Antibody design against a carboxymuconolactone decarboxylase-like protein

The target is a carboxymuconolactone decarboxylase-like domain-containing protein from Actinomycetes.

Target sequence: MTASYETGERYLRGREVLASMNNDPDGLAFWRDVDPDVGPELDRLLGEHCFGDIWAGDGLDKRTRRIIVITTLANQNRMVQLHGHVKSALQQGFTKREILEIFRQLIAYAGFPTALSSVEVARNAFAEFDAETAAAETAAAEAAVQP

Starting antibody Fv, with heavy (H:) and light (L:) chains each numbered sequentially: VH: DVQLQESGPSLVKPSQTLSLTCSVTGDSIAKKFWSWIRKFPGNRLEYMGYVFSKGLIRYNPSLKSRISITRDTSKNQYYLDLNSVTTEDTATYYCANFVLDYWGQGTLVTVSA VL: DIVLTQSPATLSVTPGNSVSLSCRASQSILSELHWYQQKSHESPRLLIKYASSLVSGIPSRFSGSGSGTDFTLSINSVETEDFGMYFCQQDKKPPYTFGGGTKLEIK

Predicted structure:
């Protein structure tokens, strides 16, 4: 059964924002399924408020917003979320060098431990992204060969 | 990489429904938005709309209630229906992914009596 | 709707020379402007994302700049395979829209 918020404009806008960055538009669906009572509310808040209202805003472009999020997560030592957002940044079109420059900048303002821990997380995210990209390219090449 | 292929009639009479199919290979359509674009004579491009799932659909307001985009995940296909066509709907129709980095080859649809 | 105005409509160039193509938006789209090339009998091909990010596999002679309302696609040392149509496209605000195109042709 589709919940009423899933067909609303704010939720659709949130999914569009994710898709526009080549991010999985249903990538936070895990939170929807965490609990039958709380999960749908978390999904609604993430889809509508986080992405549909805030990320969709006119004040800053999405690349700038990604940098803010990565910087915040790194400085707060939120390494699980940082890993996910580094992959999302690569999907969005950030280069690995650009992402590493964010952490290089943090040396001056958050110190070496924050920056080095973030670089380690990013290297793992880069490896996962590369593996996923290679697998997708192999699957596409095999599908393109049609009798 | 993702490949898309349009199929459907090349000639449609005015007032009828234009129906096209996009076959997608190299990726599942189930968890992404998929788009229809058309190019008019004179090189004007129009983003017609896109579909995700469960009513997560957006249409260009210029097409209002004339357009319907649907999908069949078991066939890995999505569809365009454009109702009540006129000669002004003559165009090359493309399917594409949401961010428009993968496009089909395009199919010319002529609307004439 | 956000209108994208491309100029010039046609640009004639001798291979080896450099060119710039303009796209102007009717309101700010920040950097959510993308550039496409379409050659005769082909589908559009994405060149530049987010005003300035070169897509993997696109030659480095292509570059993009601008933000807000004024955007430029530059081609340094045009090659014969570069002739065709060029379109800008915005995805900041639905309905997403394209510019009218610039035809790049041999002088």
């Amino acid at each position: 059964m589709t919940a009423s918020y899933e067909t609303g404009e704010r939720y659709l806008r949130g999914r569009e924002v994710l898709a526009s960055m080549n991010n999985d538009p249903d990538g936070l669906a895990f939170w929807r399924d965490v609990d039958p009572d709380v999960g749908p509310e978390l999904d609604r808040l993430l889809g509508e408020h986080c992405f549909g209202d805030i990320w969709a805003g006119d004040g800053l472009d999405k690349r700038t917003r990604r940098i803010i999020v990565i910087t915040t997560l790194a400085n707060q030592n939120r390494m699980v979320q940082l890993h996910g957002h580094v992959k999302s940044a690569l999907q969005q079109g950030f280069t690995k060098r650009e992402i590493l420059e964010i952490f290089r900048q943090l040396i001056a303002y958050a110190g070496f431990p924050t920056a080095l821990s973030s670089v380690e997380v990013a290297r793992n995210a880069f490896a996962e992204f590369d593996a996923e990209t290679a697998a997708a390219e192999t699957a596409a090449a095999e599908a393109a060969v049609q009798p | 990489d993702v490949q898309l292929q349009e199929s459907g009639p090349s000639l449609v009479k005015p007032s009828q429904t234009l129906s096209l199919t996009c076959s997608v290979t190299g990726d599942s359509i189930a968890k992404k938005f998929w788009s229809w674009i058309r190019k008019f004579p004179g090189n004007r491009l129009e983003y017609m709309g896109y579909v995700f799932s469960k009513g997560l659909i957006r249409y260009n307001p210029s097409l209002k209630s004339r357009i319907s985009i649907t999908r069949d995940t078991s066939k890995n296909q999505y569809y365009l229906d454009l109702n009540s066509v006129t000669t002004e709907d003559t165009a090359t129709y493309y399917c594409a992914n949401f961010v428009l980095d993968y496009w089909g080859q395009g199919t010319l649809v002529t609307v004439s009596a | 709707d956000i209108v994208l105005t491309q100029s010039p409509a046609t640009l004639s160039v001798t291979p080896g020379n450099s060119v710039s193509l303009s796209c102007r938006a009717s309101q700010s789209i920040l950097s959510e402007l993308h550039w496409y090339q379409q050659k005769s009998h082909e589908s559009p091909r994405l060149l530049i994302k987010y005003a300035s990010s070169l897509v993997s596999g696109i030659p480095s002679r292509f570059s993009g700049s601008g933000s807000g309302t004024d955007f430029t696609l530059s081609i340094n040392s045009v090659e014969t395979e570069d002739f065709g149509m060029y379109f800008c496209q915005q995805d900041k605000k639905p309905p997403y829209t394209f510019g009218g195109g610039t035809k790049l042709e041999i002088k």

Every structure and binding change here is computed rather than measured.

How would binding shift with H:F33W and L:E32W? In CDR-H1, H:F33 rests against the target's L12, R15, A19 and P25, while L:E32 in CDR-L1 forms a salt bridge with the target's K62. It would likely weaken sharply, and the starting design remains the parent sequence. The model cannot place this design reliably. Tryptophan may crowd either site, and it cannot keep the salt bridge.

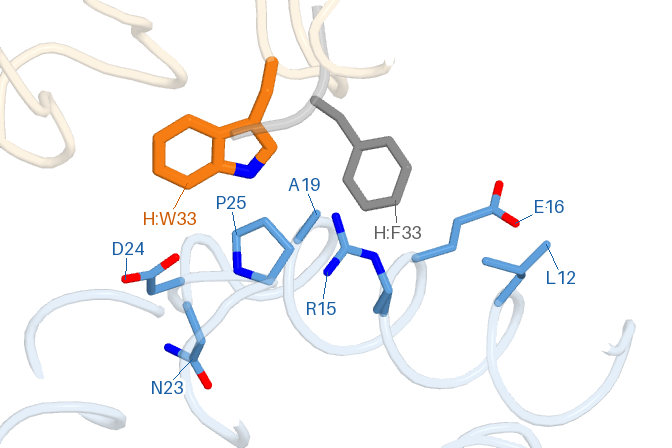
H:F33W near L12, R15, A19 and P25, with the old side chain gray, the new one orange and target residues blue. These views use one predicted model apiece and draw its polar contacts as dashes; the text counts only contacts that most of the models share.

Do H:F52Y and H:K54R, both in CDR-H2, weaken or strengthen binding? H:F52 lies against P25 and D26, and H:K54 just grazes T2. Neither: predicted binding holds steady, and the parent sequence stays. Tyrosine keeps the packing and adds a hydrogen bond to D26, while H:R54 makes a backbone hydrogen bond with T2. Such bonds may barely repay the cost of displacing water.

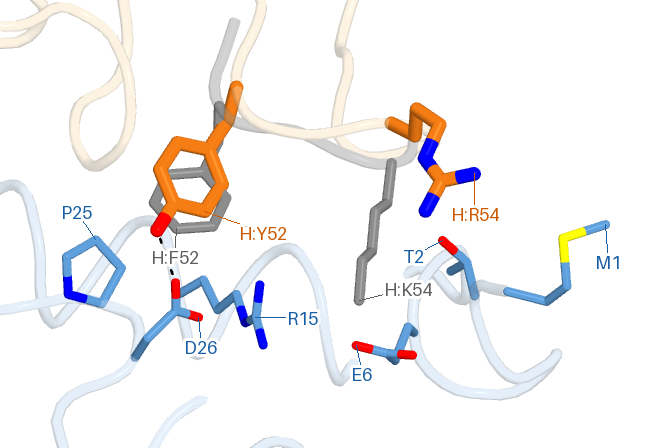
H:F52Y and H:K54R with the target's T2, P25 and D26.

Is it correct that H:K54R with H:V99P outperforms the parent sequence? H:K54 again only grazes T2, and H:V99 in CDR-H3 touches S20 and N22. Correct: it is predicted to bind better, and both swaps carry forward. Proline keeps valine's contacts, while the arginine finds no lasting partner. Elsewhere H:L56 reaches Y11 and L:Y96 hydrogen-bonds to R13, though H:F98 leaves E16. Proline may stiffen the loop in a useful shape, but it is not tested alone.

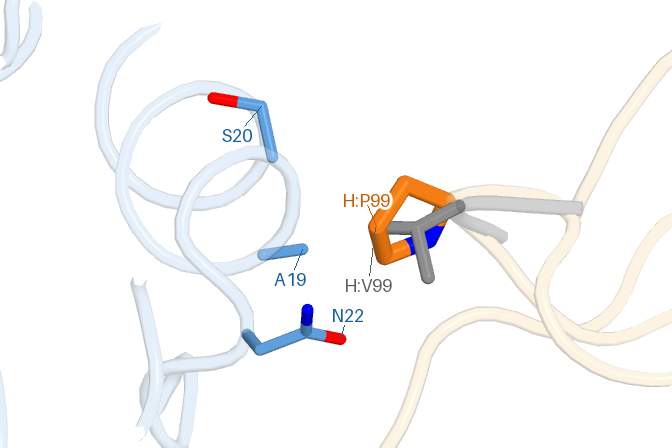
H:V99P beside the target's A19, S20 and N22.

Do H:S53T and L:E32D improve binding? H:S53 in CDR-H2 has no stable target contact, and L:E32 both touches K62 and pairs with its charge. No, predicted binding is on a par, so neither is kept. Threonine also stays clear of the target. The shorter aspartate loses the packing but keeps the salt bridge, suggesting that charge matters more than length here.

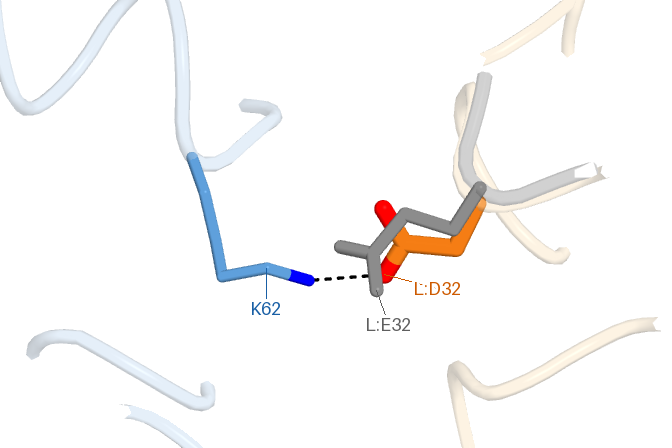
L:E32D with the target's K62.

What is the likely effect of H:F98A, L:L30K, L:K93T and L:Y96S? H:F98 in CDR-H3 covers A19 and S20, and L:L30 in CDR-L1 leans on D58 and D61. In CDR-L3, L:K93 brushes R13 and L:Y96 hydrogen-bonds to it. Likely a large loss in binding, and all are dropped. No trustworthy binding arrangement emerges. Removing two aromatic rings plausibly hollows out the interface, although no single swap can be blamed.

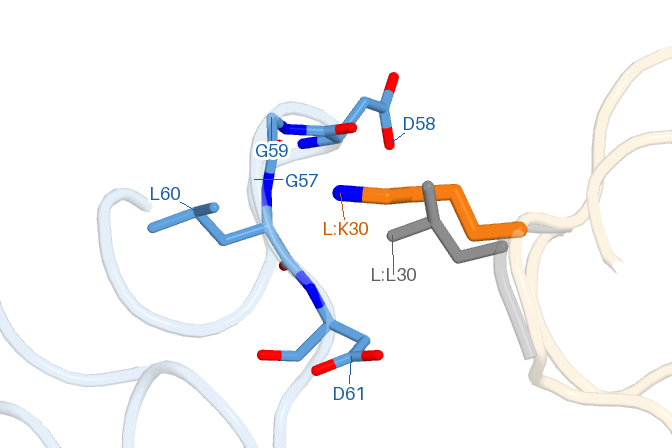
L:L30K near the target's D58, L60 and D61, with the variant overlaid on the parent sequence's pose.

How would binding shift with H:F52T and L:L30R? The phenylalanine sits against P25 and D26, the leucine against D58 and D61. It would probably weaken greatly, so the parent sequence stands. Again the model finds no dependable placement. A positive charge beside two aspartates looks attractive, yet neither lysine nor arginine has rescued its design. Leucine's fit may matter more, or losing the ring against P25 may account for this result.

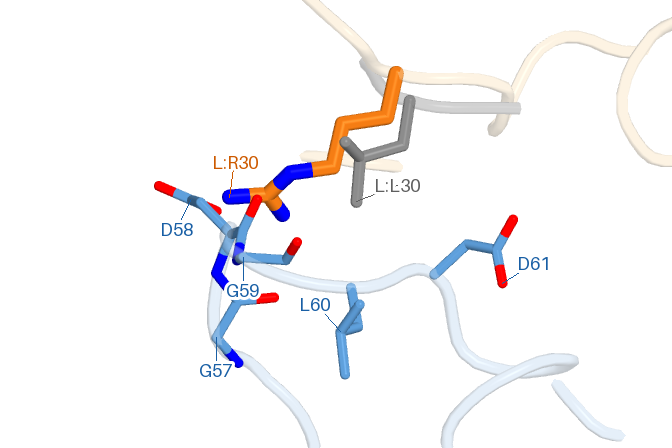
L:L30R near the target's D58, L60 and D61, superimposed on the parent sequence's pose.

Do H:G26I, H:F33L, H:G55R and L:D91F weaken or strengthen binding? H:F33 spans L12, R15, E16, A19 and P25. The others make glancing contacts: H:G26 in CDR-H1 with A136 and A140, H:G55 in CDR-H2 with E6 and T7, and L:D91 in CDR-L3 with S20. They weaken predicted binding and are set aside. H:L33 holds only A19, H:I26 remains marginal, and L:F91 makes no steady contact. H:R55 gains packing and a hydrogen bond at T2, which probably cannot replace the ring's broad coverage.

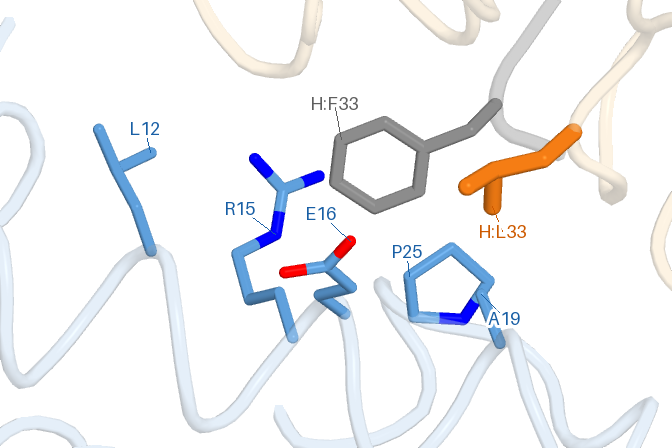
H:F33L with the target's L12, R15, E16, A19 and P25.

Is it correct that H:F52Y with H:S53T outperforms the parent sequence? H:F52 meets P25 and D26, while its neighbor H:S53 has no steady partner. Incorrect: it is predicted to underperform and is discarded. Tyrosine again hydrogen-bonds to D26, threonine stays out of contact, and H:L56 loses R15. Each swap appeared earlier in a neutral design, and these small contact changes do not clearly explain the decline.

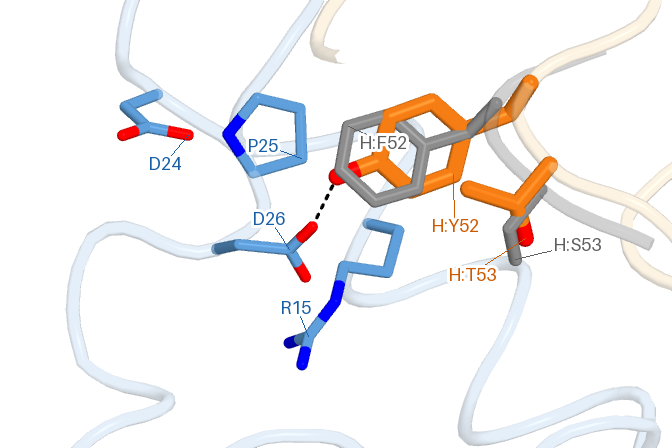
H:F52Y and H:S53T near the target's R15, P25 and D26.

Does pairing H:F52Y with H:L56I improve binding? H:F52 still lies on P25 and D26, and H:L56, also in CDR-H2, contacts Y11, L12 and R15. Yes, predicted binding improves, and this becomes the parent sequence. Isoleucine keeps L12 but otherwise turns to T2, E6 and T7. Tyrosine now touches R15 too, and hydrogen-bonds to both D26 and the P25 backbone. H:K32 also engages P25 and D26, although H:F33 gives up L12. The branched isoleucine may reseat the loop so that tyrosine fits better, which would explain why H:F52Y brought no gain before.

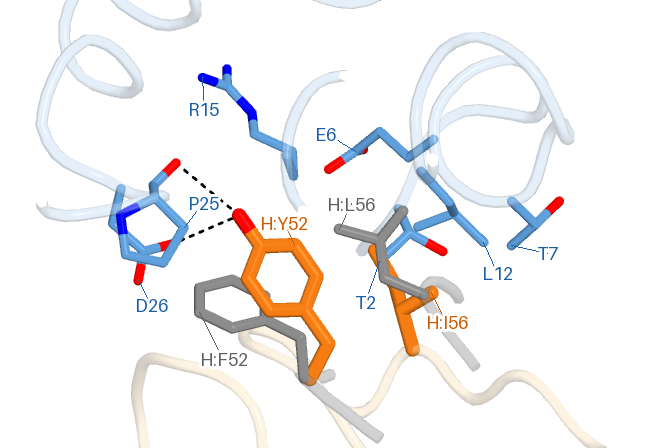
H:L56I and H:F52Y with the target's T2, L12, R15, P25 and D26, the earlier binder overlaid on the new pose.

What is the likely effect of H:F33I, L:L30Q, L:K49S and L:P94L? H:F33 covers R15, E16, A19 and P25, and L:L30 touches D58. The framework's L:K49 skims N22, and L:P94 in CDR-L3 rests on R13. Likely a steep loss in binding, so none survives. H:I33 retains only E16 and A19, L:L94 loses R13 and merely grazes E16, and L:S49 makes no lasting contact. Glutamine still touches D58. With H:K32 also leaving P25 and D26, thinner packing at several sites is the probable cause.

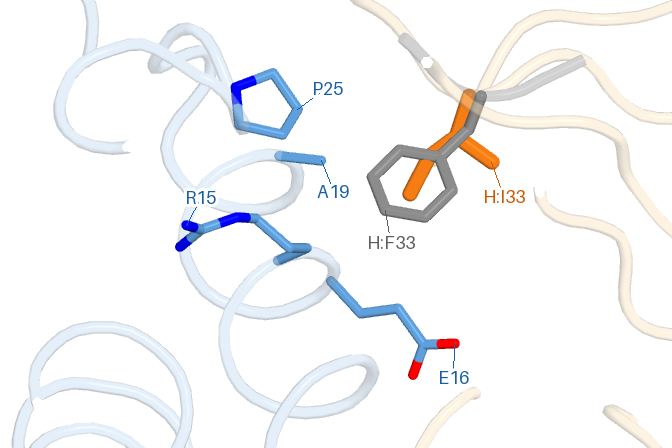
H:F33I with the target's R15, E16, A19 and P25.

How would binding shift with H:I56V, H:R58S, H:F98D and L:L30F? H:I56 contacts T2, E6, T7 and L12, and H:R58 in CDR-H2 touches L12 and forms salt bridges with E9 and E16. H:F98 lies on E16 and A19, and L:L30 on D58. It would likely fall a long way, leaving the parent sequence unchanged. The complex cannot be modelled with confidence. Removing arginine's charge while putting aspartate near E16 plausibly trades attraction for repulsion, though the other swaps may contribute.

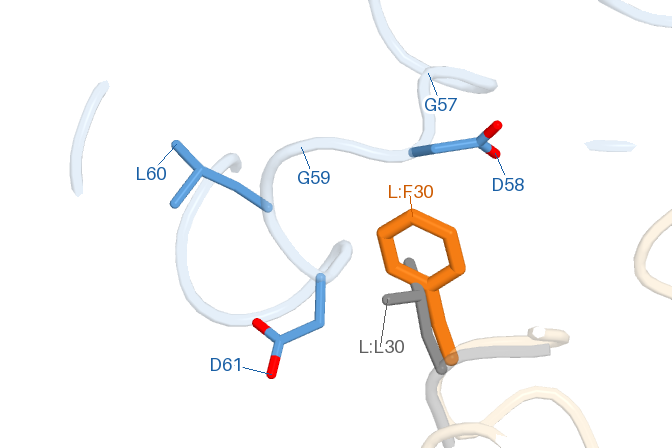
L:L30F near the target's D58, L60 and D61, with the variant set onto the parent sequence's pose.

Do H:R54D and H:I57A, both in CDR-H2, weaken or strengthen binding? By now H:R54 forms a salt bridge with E6, hydrogen-bonds to the M1 backbone and touches T2, though it sits near the like-charged R32. H:I57 hardly reaches L12. They weaken it in the model, and neither is retained. Aspartate pairs with R15 instead, and alanine makes no steady contact. H:K32 loses P25 and D26, and H:Y52 loses its bond to P25, so the new salt bridge seems to cost more than it returns.

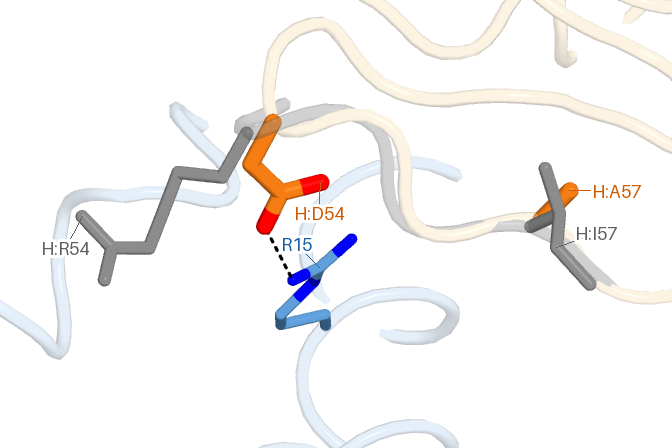
H:R54D and H:I57A with the target's R15, the earlier binder superimposed on the new pose.

Is it correct that H:F33V with H:Y52H outperforms the parent sequence? H:F33 covers R15, E16, A19 and P25, while H:Y52 touches R15 and hydrogen-bonds to P25 and D26. Incorrect: its expected binding is weaker, and the parent sequence stays. Valine only brushes A19 and P25. Histidine abandons P25 and D26 to bond with R15 and E16, and H:Y50 loses its bond to E16. The smaller side chains apparently cannot span both the helix and the adjoining loop.

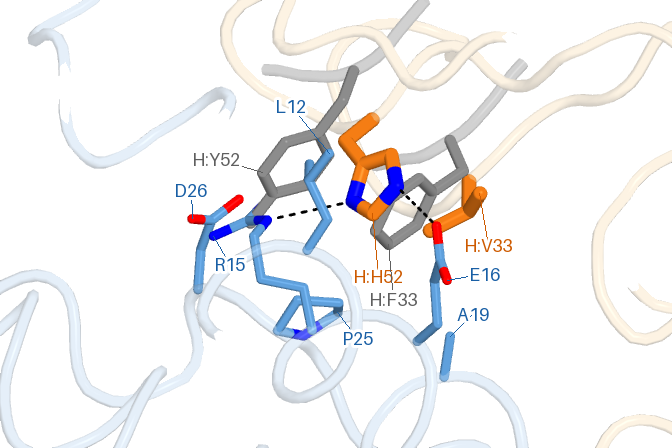
H:Y52H and H:F33V with the target's R15, E16, A19, P25 and D26.

Do H:S53T, L:E32D, L:Y50F and L:D91L improve binding? H:S53 now hydrogen-bonds to D26, and L:E32 pairs with K62. L:Y50 in CDR-L2 touches S20 and bonds to the S20 and M21 backbone, while L:D91 grazes R13 and S20. Yes, predicted binding improves, and all four carry forward. Threonine keeps the D26 bond and adds packing, and aspartate keeps the salt bridge. L:F50 trades hydrogen bonds for packing against S20, M21, K62 and Q92, and L:L91 settles on S20. Elsewhere H:D101 bonds to N22 and L:S31 to D61. Nonpolar cover around S20 may help, though no swap is isolated.

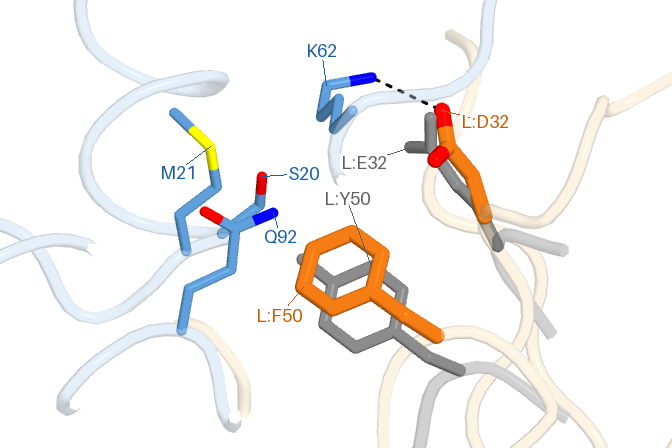
L:Y50F and L:E32D with the target's S20, M21, K62 and Q92.

This design is the best overall, predicted to bind far better than the start, with a confidently modelled interface: VH: DVQLQESGPSLVKPSQTLSLTCSVTGDSIAKKFWSWIRKFPGNRLEYMGYVYTRGIIRYNPSLKSRISITRDTSKNQYYLDLNSVTTEDTATYYCANFPLDYWGQGTLVTVSA VL: DIVLTQSPATLSVTPGNSVSLSCRASQSILSDLHWYQQKSHESPRLLIKFASSLVSGIPSRFSGSGSGTDFTLSINSVETEDFGMYFCQQLKKPPYTFGGGTKLEIK

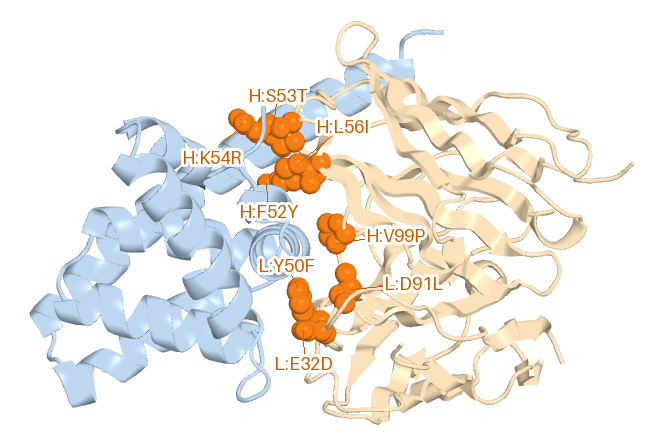
The whole final complex, with the target pale blue, the binder pale orange and side chains that differ from the start as orange spheres.

So what does this target want? The predictions favor aromatic cover from R15 to D26: phenylalanine at H:33 and H:98, H:Y50 bonding to E16, and tyrosine at H:52, accompanied by H:I56, reaching P25 and D26. Around S20 they favor nonpolar side chains, namely H:P99, L:F50 and L:L91. They also favor matched charges, with H:R58 facing E9 and E16, H:R54 facing E6, L:K92 facing D58, and an acid at L:32 facing K62.

The changes to avoid are shrinking or enlarging H:F33, removing the ring at H:98, giving up those charge pairs, and replacing L:L30, even with a base beside the target's aspartates. Every design that did so has weaker predicted binding, but each carries several swaps, so the evidence bears on combinations more firmly than on any one position.